# Reshaping a nanobody against archaeal SRP19

An aspartate sat at the centre of this site, on a helix of the archaeal signal recognition particle 19 kDa protein, with methionine, leucine and arginine side chains from the starting nanobody gathered around it. Every structure and binding effect described here came from computation, not experiment.

Target sequence: MPDKSKIVIWPIYFDAARSRDEGRMVSREYAINEPNLDMIITASIKSGLKPEIEREKKHPKTWHKPEAAGRILVAKKGSKSATLKKIAGSLKMKYKKQATGKRG

Starting nanobody: DVQLQESGGGLVQAGGSLRLSCAASGSLLDFMSVGWWRQAPGKEREFVARILGGIIRELADSVKGRFTISIDSAENTLALQMNRLKPEDTAVYYCFARDDGEYWGQGTQVTVSS

Here is the predicted structure of the unmutated complex.
């Protein structure tokens, strides 16, 4: 079990292609396509968090997808929902910005 | 458009050191990751080292303990310090940045002689 002072965050929490029963934990408004661990790591850092990275862990609902492997642990500083929303905001800002900034 | 320019490559004897630098036209801290890959003749490009989110450092097993990666935010440069170089480190070294897209430098040659 993870430390009770920390929360576990999986990339599927933010996956726009998944229902909540399939593991998404943010509304589709705040979800992105094909989230991966590196995206989550970077977004958590930009949200002011200090992620502990566990690349070898597999979520039961994504065990067959190697690119979806891994999770992070972050210190609990409020509700899990608030933390996920903060990370989701950073994810959407970064990828929206990069999509409009590509010129090649 | 992101532009990456490597420098610091050259010829060095085994056991020696080199420091590679990569200058970027955009802020290095704004990328998801920045790092170094290398390609020896006849081989596929392979991962060397990267920094995720400006903080998390990851290095390939083959260079751990010998190479150090860092960002100088004041100069906006990415550096790779390479110590205890081996002939097997001979390759073209590419600066790499990733966001929603991938950006590569032109490469700098590192040659390690025995």
């Amino acid at each position: 079990m993870p430390d009770k002072s920390k929360i576990v965050i999986w990339p599927i929490y933010f996956d726009a292609a998944r229902s909540r029963d399939e593991g998404r934990m943010v509304s589709r408004e705040y979800a992105i396509n094909e989230p991966n661990l590196d995206m989550i790591i970077t977004a958590s850092i930009k949200s002011g968090l200090k992620p502990e990275i566990e690349r070898e862990k597999k979520h039961p609902k994504t065990w067959h997808k190697p690119e979806a492997a891994g999770r992070i642990l972050v210190a609990k500083k409020g509700s899990k929902s608030a933390t996920l929303k903060k990370i989701a905001g950073s994810l959407k800002m970064k990828y929206k910005k990069q999509a409009t900034g590509k010129r090649g | 458009d992101v532009q990456l320019q490597e420098s610091g490559g050259g010829l060095v004897q085994a056991g020696g050191s080199l420091r590679l630098s990569c200058a970027a036209s955009g802020s290095l801290l704004d990328f998801m990751s920045v790092g170094w890959w290398r390609q020896a003749p006849g081989k596929e490009r392979e991962f060397v080292a990267r920094i995720l989110g400006g903080i998390i450092r990851e290095l390939a097993d083959s260079v751990k303990g010998r190479f150090t990666i860092s960002i100088d935010s004041a100069e906006n440069t990415l550096a790779l310090q390479m110590n205890r170089l081996k002939p097997e480190d001979t390759a073209v070294y590419y600066c790499f940045a990733r966001d929603d897209g991938e950006y590569w430098g032109q490469g700098t040659q590192v040659t390690v002689s025995s």

Numbering is sequential along each chain. The aspartate was the target's Asp38, and its neighbours were binder Met32 in CDR1, and Arg50 and Leu52 in CDR2. Each step made substitutions in the running best, initially the starting design.

## Ile56Lys/Glu58Tyr

With Ile56Lys/Glu58Tyr adopted, the binder was predicted to bind more loosely. In CDR2, Ile56 had rested against the target's Ile53, and Glu58 had formed a salt bridge with its Arg55. Both pairings lost their complementary chemistry, a plausible cost, though the variant could not be placed reliably.

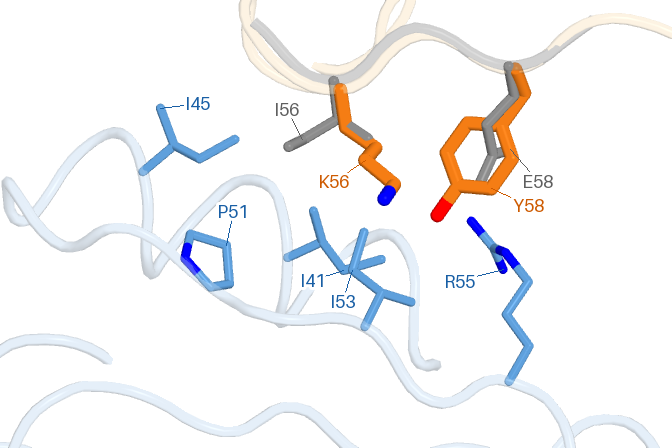
Ile56Lys/Glu58Tyr laid onto the earlier pose near Ile53 and Arg55, with old side chains gray, new ones orange and target residues blue. These views use one predicted model apiece and draw its polar contacts as dashes; the text follows the consensus of the predictions, so the two can differ.

## Phe31His/Tyr103His

The model indicated impaired binding for Phe31His/Tyr103His. Phe31 had only grazed the target's Lys94, and Tyr103 in CDR3 had no steady partner. The new pose was uncertain, and the old contacts did not explain the loss.

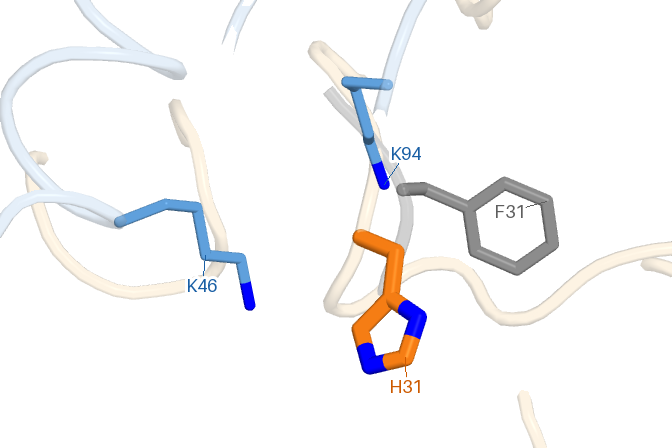
Phe31His near target Lys46 and Lys94.

## Asp30Asn/Arg50Ala/Tyr103His

Applied together, Asp30Asn/Arg50Ala/Tyr103His yielded a looser predicted binder. Asp30 had made a backbone hydrogen bond to the target's Lys94. Arg50 had bridged to Asp38, although close to the like-charged Arg55. Alanine cannot form that bridge, but with three substitutions and no dependable pose, the cause stayed open.

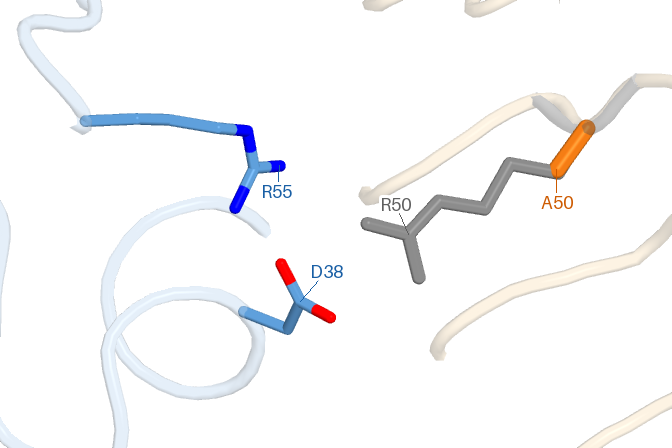
Arg50Ala laid onto the earlier pose beside target Asp38 and Arg55.

## Ile55Glu/Asp100Met

When Ile55Glu/Asp100Met went in, predicted affinity rose, making this the running best. Glu55 lay against the target's Ile45, as isoleucine had, and Met100 in CDR3 kept aspartate's contact with Gln98. An uncharged, flexible side chain may have suited position 100, but these unchanged partners did not explain the gain.

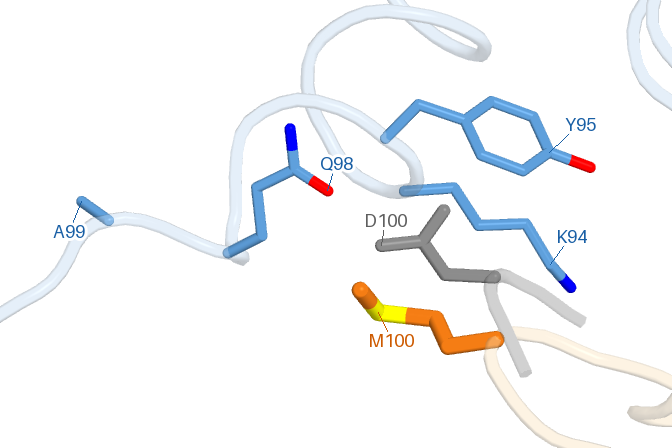
Asp100Met near target Lys94, Tyr95 and Gln98.

## Met32Leu/Met100Asp

With Met32Leu/Met100Asp adopted, the modelled binder held the target more loosely. Met32 had nestled against the target's Asp38, Met39 and Thr42, and Met100 against Gln98. No trustworthy pose emerged, so either branched leucine or the restored charge could have been responsible.

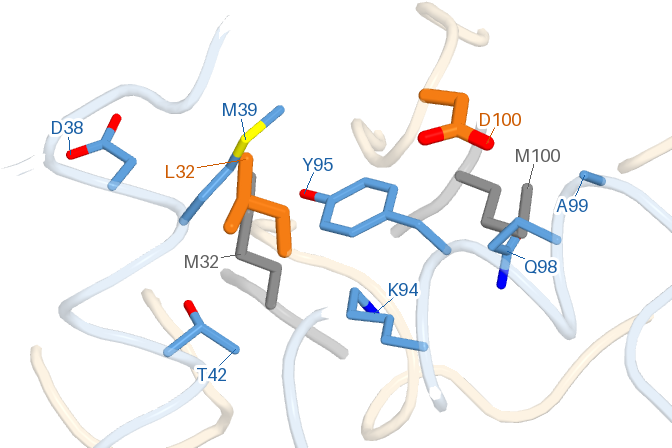
Met32Leu/Met100Asp with target Asp38, Met39, Thr42 and Gln98.

## Arg50His/Ile56Leu

The model indicated essentially unaltered binding for Arg50His/Ile56Leu, which was not kept. His50 gave up the salt bridge to the target's Asp38 and only brushed Arg55. Leu56 touched Ile53 but lost Ile45, while binder Met32 gained a backbone hydrogen bond to Thr42. Easing repulsion from Arg55 may have offset the lost bridge.

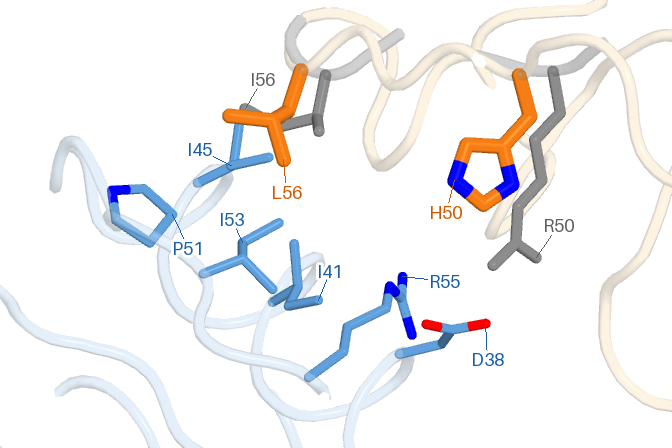
Arg50His/Ile56Leu with target Asp38, Ile45, Ile53 and Arg55.

## Met32Phe/Ile56Leu/Met100Asp

Met32Phe/Ile56Leu/Met100Asp yielded a weaker predicted binder. It put a rigid ring where methionine had met the target's Asp38, Met39 and Thr42, reshaped the side chain facing Ile45 and Ile53, and restored the charge at position 100. Crowding was conceivable, but the pose was too uncertain to tell.

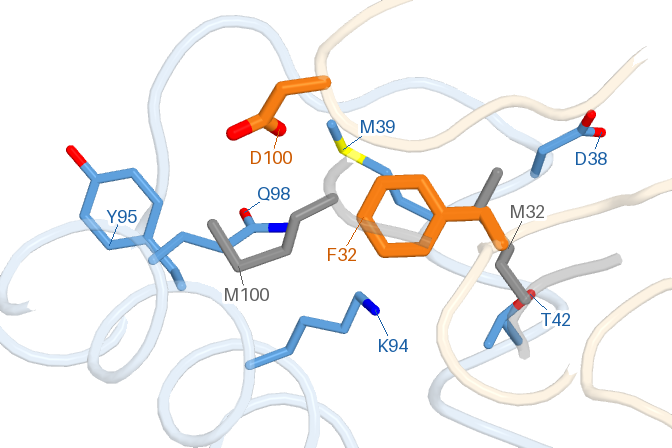
Met32Phe/Met100Asp near target Asp38, Met39, Thr42 and Gln98.

## Met32Ala/Ile56Leu

When Met32Ala/Ile56Leu went in, predicted affinity rose sharply, giving a new running best. Ala32 still touched the target's Asp38 and Met39, and now made a backbone hydrogen bond to Thr42, as did binder Gly53. Binder Ser33 gained a hydrogen bond to Asp38, while Leu56 retained Ile45 and Ile53.

The smaller side chain may have let the loops settle against the helix, although alanine was never tested alone. In this design, Arg50 no longer bridged to Asp38, and Met100 lay against the target's Asn33 and Tyr95.

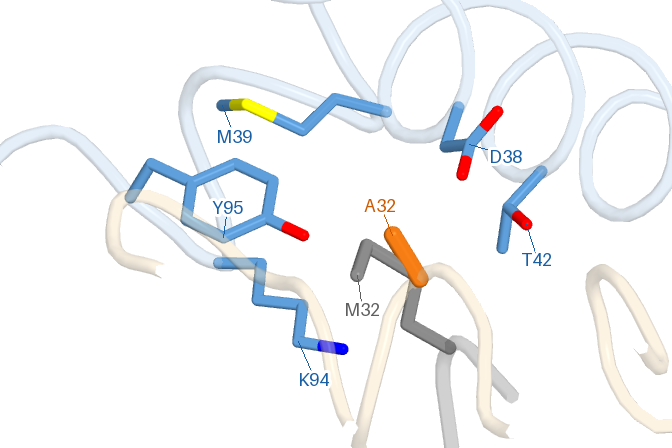
Met32Ala beside target Asp38, Met39 and Thr42.

## Ala32Ile/Ser33Ala/Met100Phe

With Ala32Ile/Ser33Ala/Met100Phe adopted, the binder was expected to bind far more loosely. Ile32 kept alanine's contacts, but Ala33 lacked the hydroxyl that had bonded to the target's Asp38. Phe100 left Asn33 and Tyr95 for Gln98. Binder Arg98 and Asp99 lost Asn36, and Asp99 lost its Lys94 salt bridge, suggesting that CDR3 had shifted.

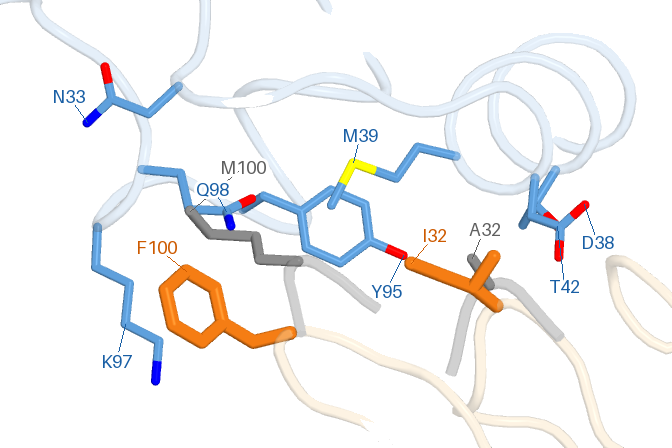
Ala32Ile/Met100Phe with target Asn33, Asp38, Tyr95 and Gln98.

## Asp30Ala/Leu56Gly

The model indicated impaired binding for Asp30Ala/Leu56Gly. Ala30 preserved the backbone hydrogen bond to the target's Lys94. Gly56, however, hardly reached Ile45 and lost Ile53. Uncovering this hydrophobic patch was the likelier cost, despite added contact between binder Glu58 and Arg55.

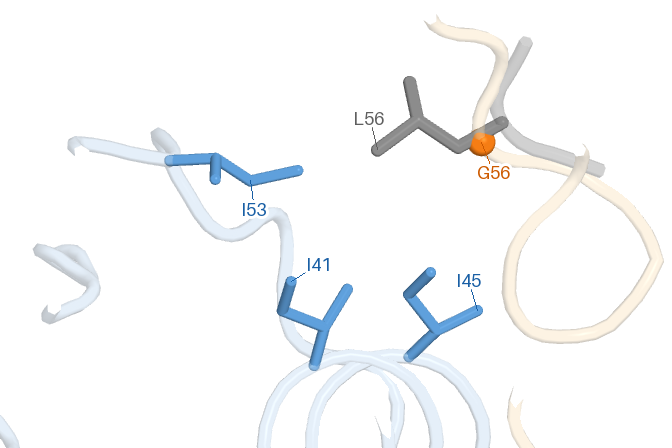
Leu56Gly facing target Ile41, Ile45 and Ile53.

## Ala32Ile/Ser33Asp

Ala32Ile/Ser33Asp yielded a much looser predicted binder. Asp33 replaced serine's hydrogen bond with a negative charge beside the target's Asp38, probably a repulsive pairing. Ile32 lost Met39, and CDR3 lost its contacts with Asn36 and its hydrogen bond to Tyr95. A new backbone hydrogen bond between binder Leu29 and target Lys46 did not compensate.

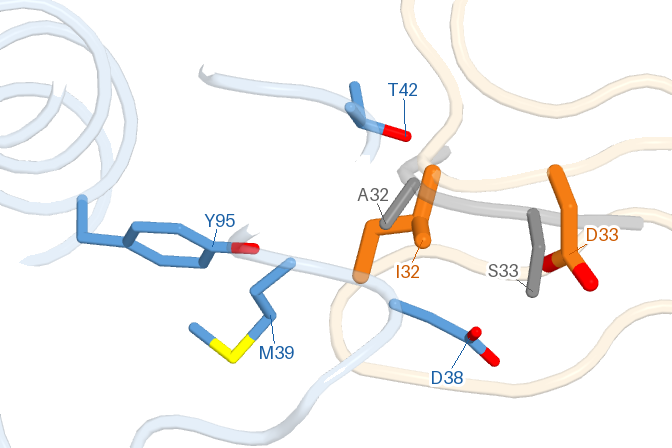
Ala32Ile/Ser33Asp near target Asp38, Met39 and Thr42.

## Arg50Tyr/Gly101Asp/Glu102Tyr

When Arg50Tyr/Gly101Asp/Glu102Tyr went in, predicted affinity fell steeply. Arg50 had leaned on the target's Arg55 despite their shared charge, whereas Tyr50 only skimmed Arg55 and Asp38. Positions 101 and 102 had no steady partners before or after. Losing glycine might have strained CDR3, but the contacts hardly explained so large a drop.

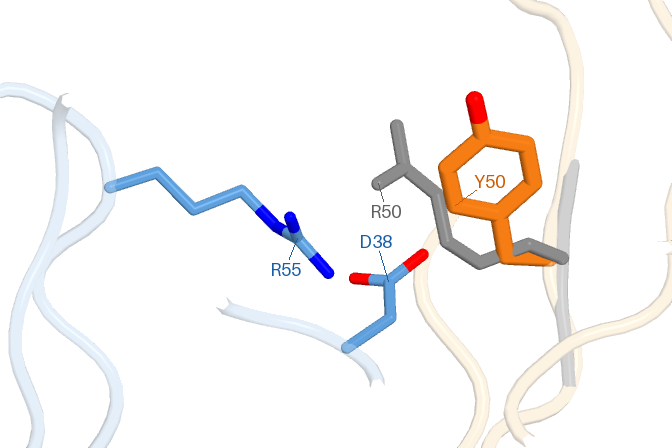
Arg50Tyr beside target Asp38 and Arg55.

## Ala32Ile/Met100Phe

With Ala32Ile/Met100Phe adopted, the modelled binder held the target far more loosely. Ile32 additionally reached the target's Tyr95, and Phe100 exchanged Asn33 for Gln98. Binder Ser33, though unchanged, lost its hold on Asp38, and Arg98 lost Asn36. The added bulk may have pushed these neighbours off their partners.

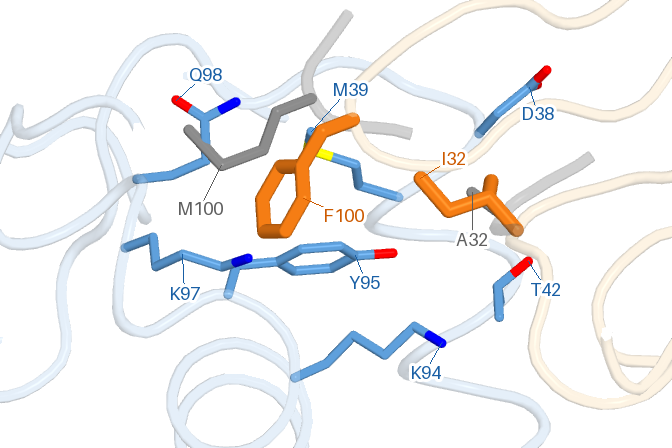
Ala32Ile/Met100Phe among target Asp38, Met39, Tyr95 and Gln98.

## Ala32Tyr/Asp99Ser

The model indicated impaired binding for Ala32Tyr/Asp99Ser. Tyr32 kept alanine's partners and extended to the target's Lys94, while binder Asp30 gained a salt bridge to Lys97. But Ser99 surrendered aspartate's salt bridge to Lys94 and hydrogen bonds to Asn36 and Tyr95, which may have outweighed the additions.

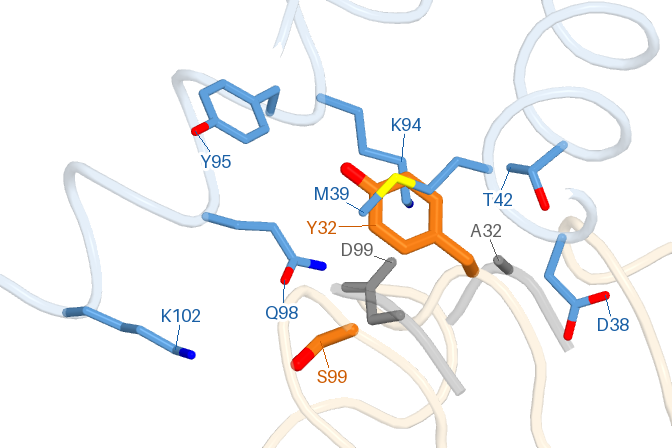
Ala32Tyr/Asp99Ser near target Thr42, Lys94 and Tyr95.

## Arg50Met/Asp99Ser

Arg50Met/Asp99Ser yielded a looser predicted binder. Met50 stayed against the target's Arg55 without the charge conflict. Ser99 retained the backbone hydrogen bond to Asn36 but lost Lys94 and Tyr95. A second decline with this short, neutral residue suggested that aspartate's carboxylate mattered.

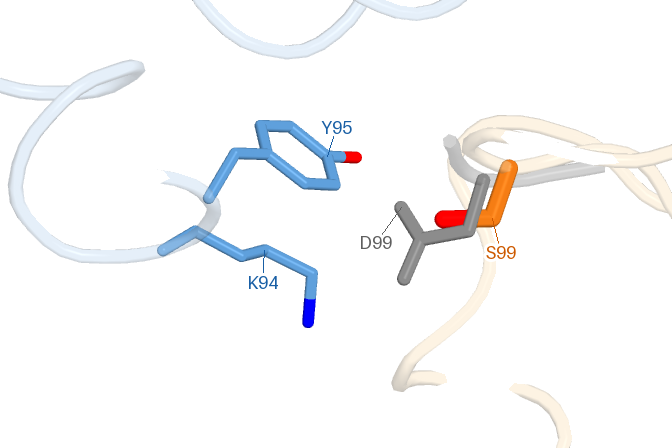
Asp99Ser beside target Lys94 and Tyr95.

## Phe31Leu/Leu52Thr/Glu102Lys

When Phe31Leu/Leu52Thr/Glu102Lys went in, predicted affinity rose, and it became the running best. Leu31 still only grazed the target's Lys94, Thr52 kept leucine's contacts with Asp38 and Ile41, and Lys102, like glutamate, had no steady partner. Small, polar threonine may have suited the neighbourhood of Asp38, but the contacts did not reveal which substitution helped.

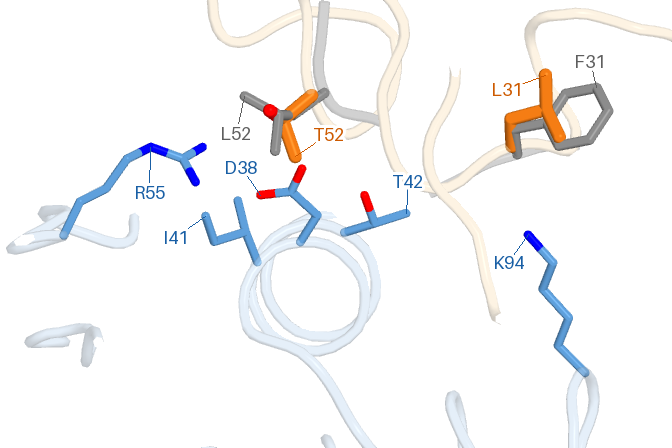
Phe31Leu/Leu52Thr near target Asp38, Ile41 and Lys94.

## The final design

The best design overall carried Phe31Leu/Met32Ala/Leu52Thr/Ile55Glu/Ile56Leu/Asp100Met/Glu102Lys. It had a confidently modelled interface and far stronger predicted binding than the start.

Final nanobody: DVQLQESGGGLVQAGGSLRLSCAASGSLLDLASVGWWRQAPGKEREFVARITGGELRELADSVKGRFTISIDSAENTLALQMNRLKPEDTAVYYCFARDMGKYWGQGTQVTVSS

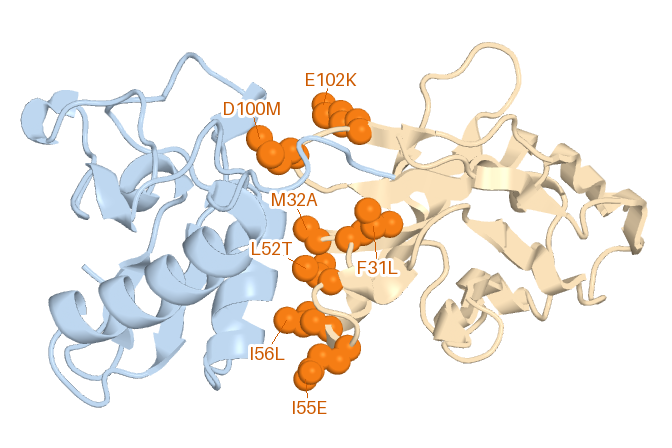
The final complex, with the target pale blue, the binder pale orange and side chains that differ from the start as orange spheres.

## What this target wants

Because substitutions came in groups, these preferences are inferences. At the target helix bearing Asp38 and Thr42, the predictions favored small binder residues: alanine at 32, serine at 33 to hydrogen-bond with Asp38, and threonine at 52. Backbone hydrogen bonds from Ala32 and Gly53 engaged Thr42.

On one flank, they favored an aliphatic side chain at binder position 56 covering Ile45 and Ile53, and glutamate at 58 pairing with Arg55. No variant replacing Arg50 improved on the running best. On the other flank, they favored aspartate at 99, linking Asn36, Lys94 and Tyr95, and methionine at 100 against Tyr95.

The predictions disfavored designs with bulk at binder position 32, especially isoleucine, alanine or aspartate at 33, glycine or lysine at 56, serine at 99, and phenylalanine or aspartate at 100. New contacts were a poor trade when they came at the expense of the hold on Asp38 or Lys94.